# Nanobody variants against a family 2 glycosyltransferase

The target is a family 2 glycosyltransferase from Bacillota, possibly a single domain of it.

Target sequence: MITSIVVLTYNELDKTKQCIDSLYKHTKRDDYELIIVDNGSSDGTKAYIQSLSDVIFIDNEKNQGFAKGCNQGLNVATGADVLFLNNDTVLTPNWLEPLRKALHETDQVAW

Starting nanobody, numbered sequentially along the chain: QVQLQQSGGGLVQAGGSLRLSCAASGRPRYLITYGWFRQAPGKEREFVGGIIRRQGRITYADSVRGRFTISRDDAKATVYLQMNSLKPEDTAVYYCATSNYYQRFDDEEDYKIWGQGTQVTVSS

A model of the two together, with the target as the first chain:
Amino acid sequence: MITSIVVLTYNELDKTKQCIDSLYKHTKRDDYELIIVDNGSSDGTKAYIQSLSDVIFIDNEKNQGFAKGCNQGLNVATGADVLFLNNDTVLTPNWLEPLRKALHETDQVAW
Amino acid sequence: QVQLQQSGGGLVQAGGSLRLSCAASGRPRYLITYGWFRQAPGKEREFVGGIIRRQGRITYADSVRGRFTISRDDAKATVYLQMNSLKPEDTAVYYCATSNYYQRFDDEEDYKIWGQGTQVTVSS
């Protein structure tokens, strides 16, 4: 079982680097697939993403908007669940396991 | 590592049909696009068609639209090219290719892993 982690990027290279570095440091690689949707960056973000191993890279030539970018990531996701991760997030140790447990153990969702 | 195994080529008379297969081995879950290209003798390799996983969006080169069909079997990690109403000008080596990257289907430099090619010969 894996989680699809979708990161939408638009410039802000340094924040994205920090986010991805923390993800790699604090998350077991076999627990997730990483999907990065770049929404038309011009600040070296695309080159950075191209340098990453074992990521899915959806490379938009211009900004498609937030909703369309998120939908592009969701449409290629194959994980048991999908998490949207903001590129300015700095993750901490053991961040993912409690969230996955809560998602899978909750049968009673307010709907 | 992912490898692509191609099969299904051969010799066919004009008006006939062939089905090409392209099976991915290894850990293909990072691979989201598949493209078909072809190269006739003495010509540059050209785009034939492409598909993106799950959403099933498919694009064809104008020269094959309406005659060729791309399909995908996700359980077998296999992409197919069904070629109908074949013409002598369809004679070429056909390549499948795949990538973890998507911007557009028709740029061969966007594809990272390539099959070894399958000869298709259409006799007049």

All structures and binding outcomes here are computed predictions, not laboratory measurements.

1. Aspartate in place of Tyr102, in the binder's CDR3, leaves the predicted hold on the target much looser than the starting design's. Tyr102 pairs backbone to backbone with the target's Phe57 and Asp59, on a strand; with aspartate, no reliable pose emerges. A negative charge so near Asp59 may upset that pairing. The starting design remains the current lead.

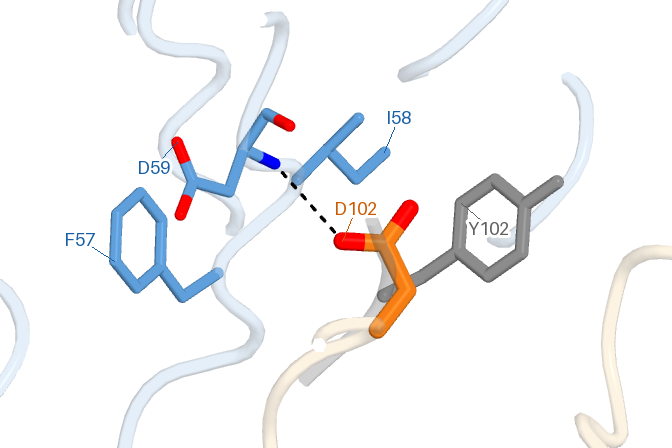
Aspartate replaces binder Tyr102 near target Phe57, Ile58 and Asp59, with the old side chain gray, the new one orange and target residues blue. These views use one predicted model apiece and draw its polar contacts as dashes; only those that persist from model to model count as bonds in the text.

2. The binder with aspartate in place of Arg57 (CDR2) and arginine in place of Gln103 (CDR3) is a stronger predicted hit. Position 57 has no lasting target contact either way. Gln103 hydrogen-bonds to the target's Asp59 and rests against it and Glu61, while arginine only grazes them. A positive charge may suit this acidic patch, but the contacts do not explain the gain. Both swaps enter the current lead.

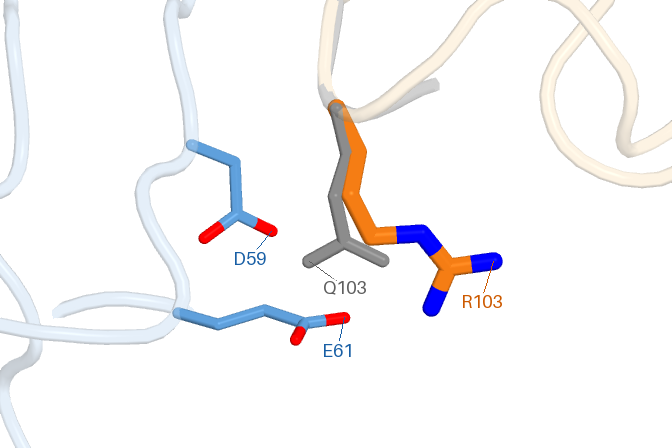
Arginine replaces binder Gln103 near target Asp59 and Glu61.

3. Next come asparagine in place of Arg27 (CDR1) and tyrosine in place of Asn100 (CDR3). Together they hurt predicted binding. Neither residue at 27 steadily touches the target. Tyrosine keeps Asn100's backbone pairing with the target's Phe57 but loses its hydrogen bond to the backbone of Val55, which may contribute. The current lead stands.

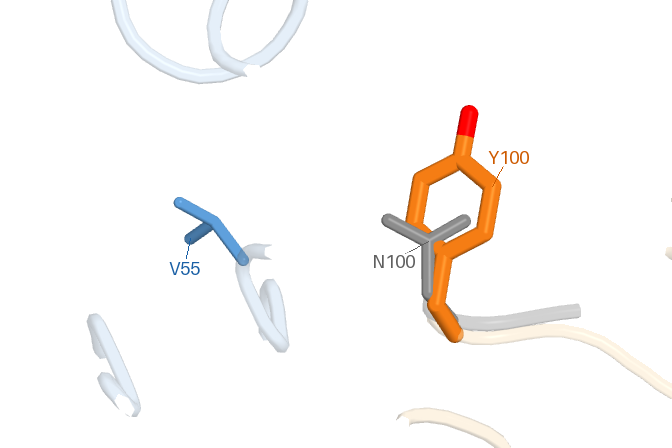
Tyrosine replaces binder Asn100 near target Val55.

4. Applied to the current lead, lysine in place of Arg27 and phenylalanine in place of Asn100 disfavor predicted binding. Position 27 again has no stable contact. Phenylalanine, with no polar side-chain group, loses the bond to the target's Val55, although the Phe57 pairing survives and the binder's Ile32 reaches the target's Val76. Neither swap is kept.

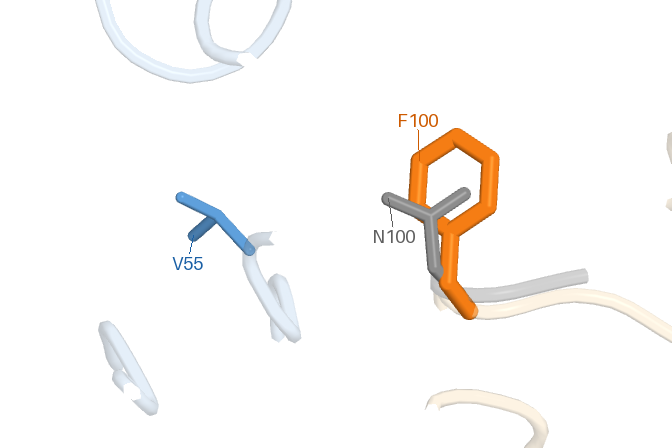
Phenylalanine replaces binder Asn100 near target Val55.

5. Leucine in place of Asn100 leaves the modelled hold much looser, and is dropped. It keeps the pairing with the target's Phe57 and trades the Val55 hydrogen bond for packing against Ile56. Leucine is close to asparagine in size, so this lone swap suggests that polarity matters here.

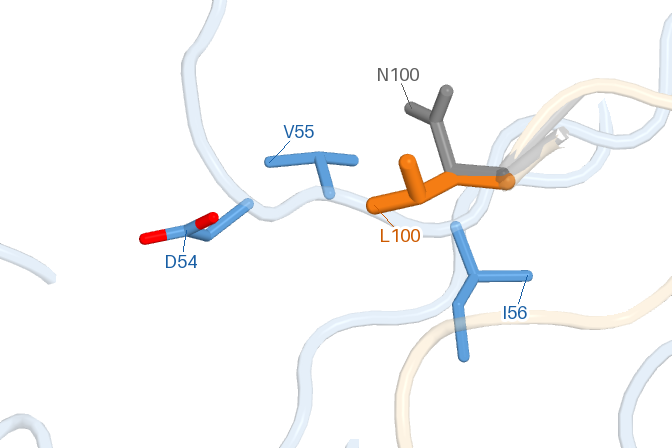
Leucine replaces binder Asn100 near target Asp54, Val55 and Ile56.

6. With glutamine in place of Arg53 (CDR2) and alanine in place of Tyr101 (CDR3), the binder is a weaker predicted hit. Arg53 forms a salt bridge with the target's Glu33 and hydrogen-bonds to the backbone of Val76; glutamine only brushes the area around Val76. Alanine still touches the target's Phe57 but loses Tyr101's packing and hydrogen bond with Asp59. Either swap could be responsible, and both are discarded.

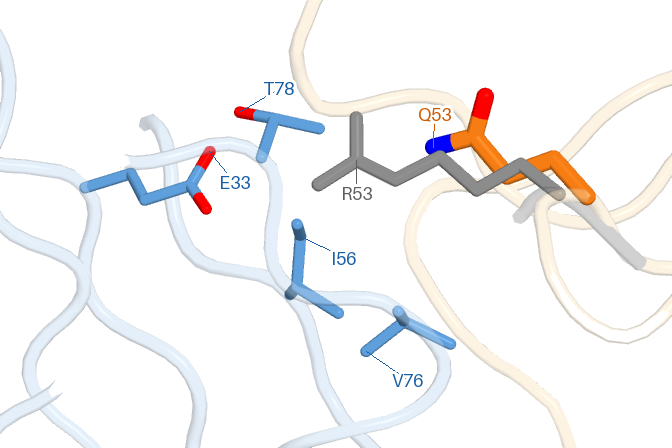
Glutamine replaces binder Arg53 near target Glu33, Val76 and Thr78.

7. Consider asparagine in place of Arg53 and methionine in place of Asn100. The pair hurts predicted binding and is not kept. Asparagine rests on the target's Asn75, giving up Glu33 and Val76. Methionine lies along the target's Asp54, Val55 and Ile56, but this wider packing comes without the Val55 hydrogen bond. The binder's Tyr30 and Ile52 also lose contacts.

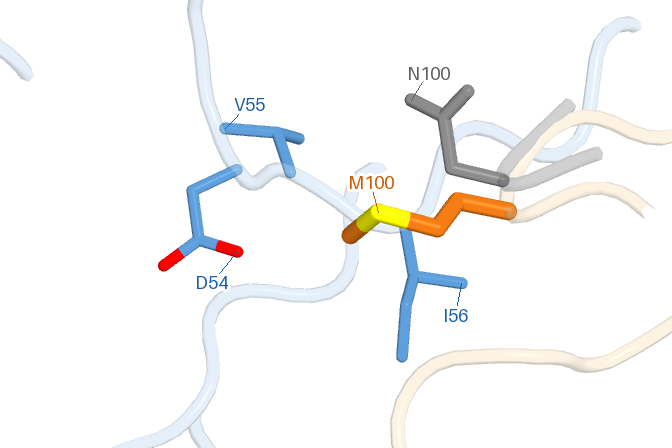
Methionine replaces binder Asn100 near target Asp54, Val55 and Ile56.

8. Leucine in place of Tyr30 (CDR1) and serine in place of Arg53 are together binding-neutral in the prediction. Leucine keeps the target's Asp54 and Ile56 but lets go of Glu33 and Val55. Serine touches the target's Val76 without arginine's salt bridge or hydrogen bond. That bridge thus appears dispensable, unless the smaller residue at 30 offsets its loss. The current lead is unchanged.

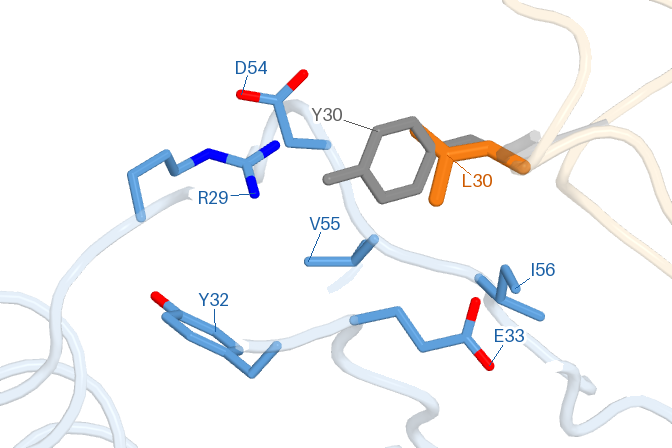
Leucine replaces binder Tyr30 near target Glu33, Asp54, Val55 and Ile56.

9. Glycine in place of Arg54 (CDR2) and asparagine in place of Tyr101 leave the predicted hold looser. Glycine loses the hydrogen bond to the backbone of the target's Ala77. Asparagine retains contact with the target's Phe57 but, though polar, seems too short to bond with Asp59. The two effects cannot be separated, and neither swap stays.

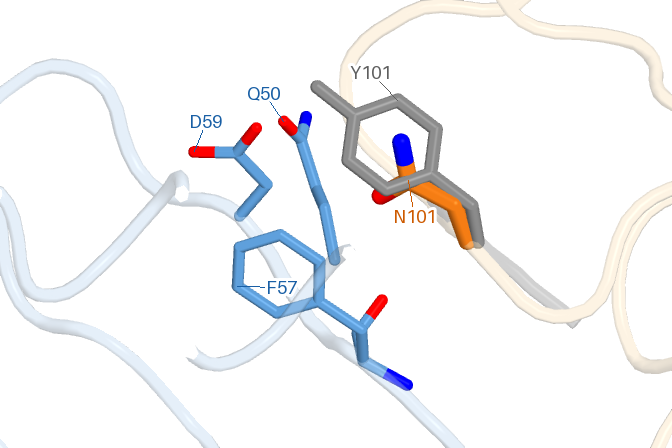
Asparagine replaces binder Tyr101 near target Gln50, Phe57 and Asp59.

10. The variant with histidine in place of Arg29 (CDR1) and aspartate in place of Asn100 is a weaker predicted hit, and is set aside. The binder's Arg29 skims the target's Ile2, Asp30, Glu33 and Ile56; histidine makes no lasting contact. Aspartate has asparagine's shape but lacks its hydrogen-bond donor, which probably explains why the bond to the target's Val55 disappears.

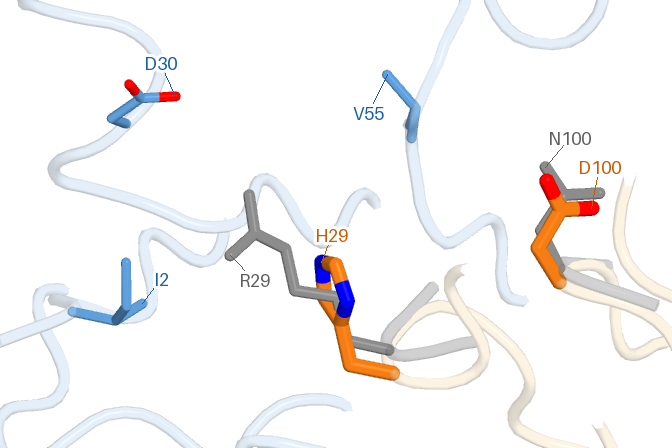
Aspartate replaces binder Asn100 and histidine replaces binder Arg29, shown with target Ile2, Asp30 and Val55.

11. Now take isoleucine in place of Tyr101 and arginine in place of Tyr102. They hurt predicted binding and are dropped. Isoleucine packs against the target's Gln50 and Phe57 but loses Asp59. Arginine preserves the backbone pairing and adds contact with the target's Ile58, so that pairing does not require tyrosine. The cost may lie at 101, or in the binder's Ile52 and Arg53 no longer packing against the target's Val76.

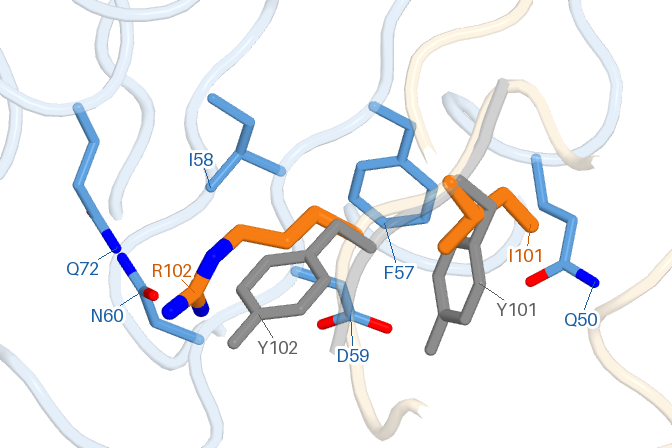
Isoleucine and arginine replace binder Tyr101 and Tyr102 near target Gln50, Phe57, Ile58 and Asp59.

12. Applied to the current lead, glycine in place of Tyr30 and leucine in place of Ile32, both in CDR1, favor predicted binding. Glycine gives up nearly all the tyrosine's packing, while leucine spans the target's Ile56 and Val76, where isoleucine meets only Ile56. The binder's Arg29 gains hydrogen bonds to the backbone of the target's Arg29 and Tyr32, despite the like charge nearby. Removing the ring may let the loop settle, though neither swap is tested alone. Both join the current lead.

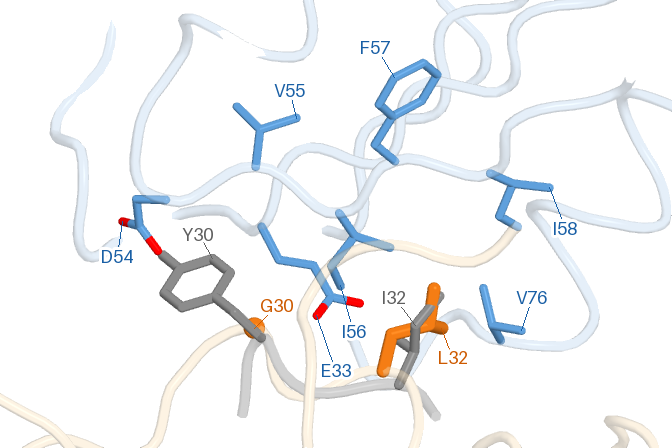
Glycine and leucine replace binder Tyr30 and Ile32 near target Glu33, Asp54, Ile56 and Val76.

13. Methionine in place of Asn100 and valine in place of Tyr101 leave the computed hold much looser. These nonpolar side chains still touch the target strand and the loop before it, but lose the hydrogen bonds to Val55 and Asp59. A new salt bridge from the binder's Arg103 to the target's Asp59 does not rescue the variant, and the current lead stands.

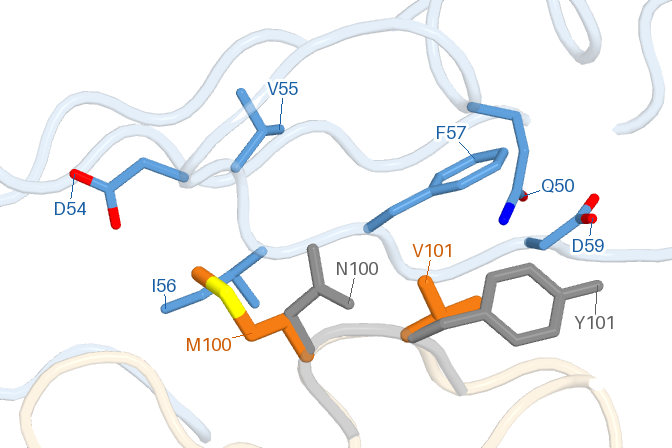
Methionine and valine replace binder Asn100 and Tyr101 near target Val55, Phe57 and Asp59.

14. The binder with alanine in place of Gln55 (CDR2) is a comparable predicted hit to the current lead. Glutamine only grazes the target's Asn75 and alanine has no stable contact, so this side chain seems to contribute little. The swap is not adopted.

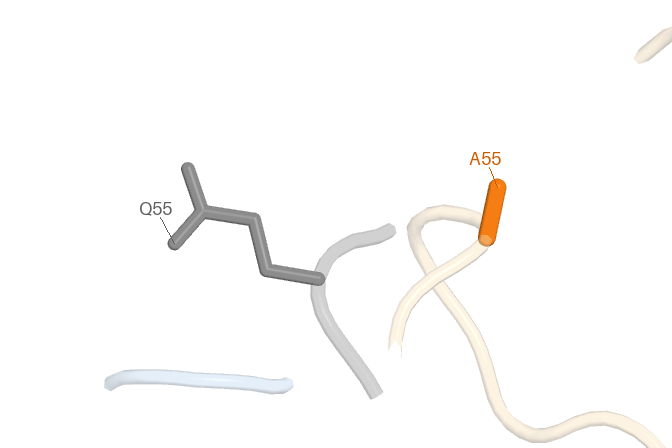
Alanine replaces binder Gln55, with the old binder overlaid on the new pose and no target residue close enough to draw.

15. Next are glutamate in place of Gln55 and histidine in place of Asn100. They hurt predicted binding and are not kept. Glutamate brushes the target's Asn75 as glutamine does. Histidine keeps the pairing with the target's Phe57 but misses the Val55 bond, suggesting that polarity alone cannot reproduce asparagine's geometry.

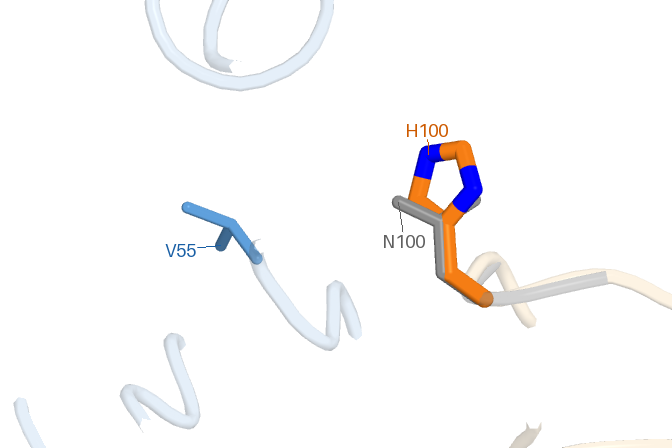
Histidine replaces binder Asn100 near target Val55.

16. Tryptophan in place of Leu32 and leucine in place of Gln55 strongly disfavor predicted binding. No dependable pose remains, so the new contacts cannot be read. Since position 55 is peripheral, the likelier cause is that tryptophan is too bulky for the space by the target's Ile56 and Val76. Both swaps are discarded.

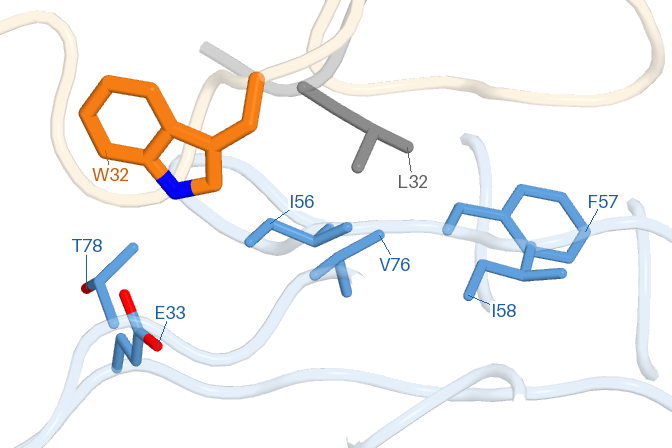
Tryptophan replaces binder Leu32 near target Ile56, Ile58 and Val76.

17. Leucine in place of Ile52 (CDR2) leaves the predicted hold tighter. Both side chains rest on the target's Val76, in a helix, and the binder's Arg103 now packs against the target's Asp59. Leucine branches farther from the backbone and may fit Val76 better, though the contacts alone do not show why it helps. This variant becomes the current lead.

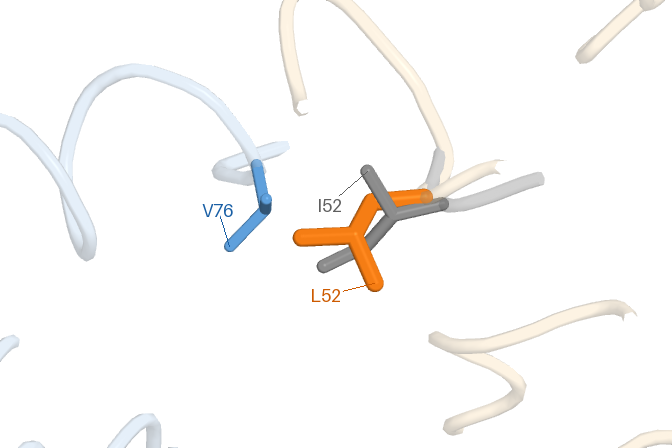
Leucine replaces binder Ile52 near target Val76.

18. With serine in place of Gly56 (CDR2) and arginine in place of Asn100, the binder is a comparable predicted hit. Arginine keeps the pairing with the target's Phe57 but loses the Val55 bond. Serine settles against the target's Asn75, which glycine only skims, and the binder's Arg53 and Arg54 gain hydrogen bonds to the target's Thr78 and Leu74 backbone, respectively. These gains may offset the loss, or arginine may suit the nearby acidic Asp54 of the target. The current lead stands.

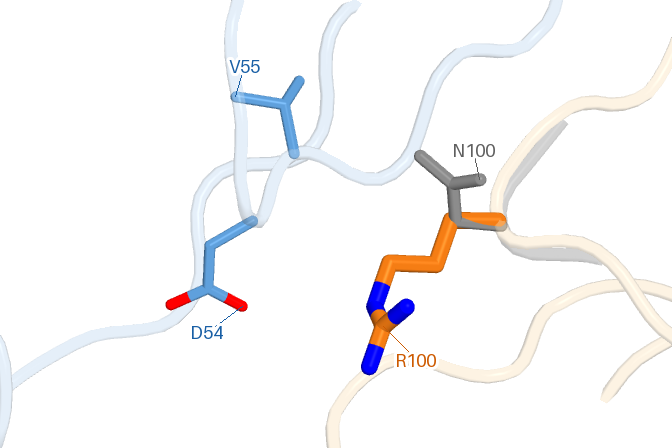
Arginine replaces binder Asn100 near target Asp54 and Val55.

The best design overall is variant 17, carrying Gly30, Leu32, Leu52, Asp57 and Arg103. It is predicted to bind far better than the starting nanobody, with a confidently modelled interface.

Final sequence: QVQLQQSGGGLVQAGGSLRLSCAASGRPRGLLTYGWFRQAPGKEREFVGGILRRQGDITYADSVRGRFTISRDDAKATVYLQMNSLKPEDTAVYYCATSNYYRRFDDEEDYKIWGQGTQVTVSS

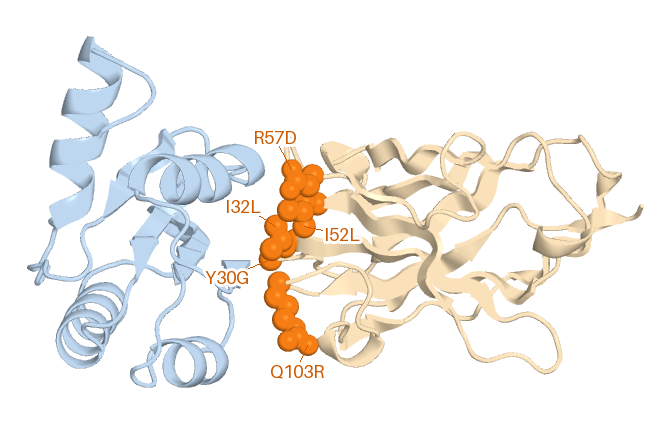
The final complex, with the target pale blue, the binder pale orange and side chains that differ from the start as orange spheres.

The predictions favor a CDR3 that pairs its backbone with the target's Phe57 and Asp59. Asparagine suits binder position 100, where it bonds to the target's Val55 backbone; only arginine, accompanied by Ser56, matches it. Tyrosine suits 101, covering the target's Phe57 while bonding to Asp59, and every variant that replaces it fares worse.

The target's hydrophobic Ile56 and Val76 are best served in these models by leucines at binder positions 32 and 52, with glycine at 30. The binder's Arg29 and Arg54 add hydrogen bonds to the target backbone, and Arg103 sits by the target's Asp59. The binder's Arg53 bridges to the target's Glu33 but may be replaceable, and position 55 tolerates alanine.

The predictions argue against aspartate at binder position 102, nonpolar or aromatic residues at 100 and, less certainly, a bulky ring at 32.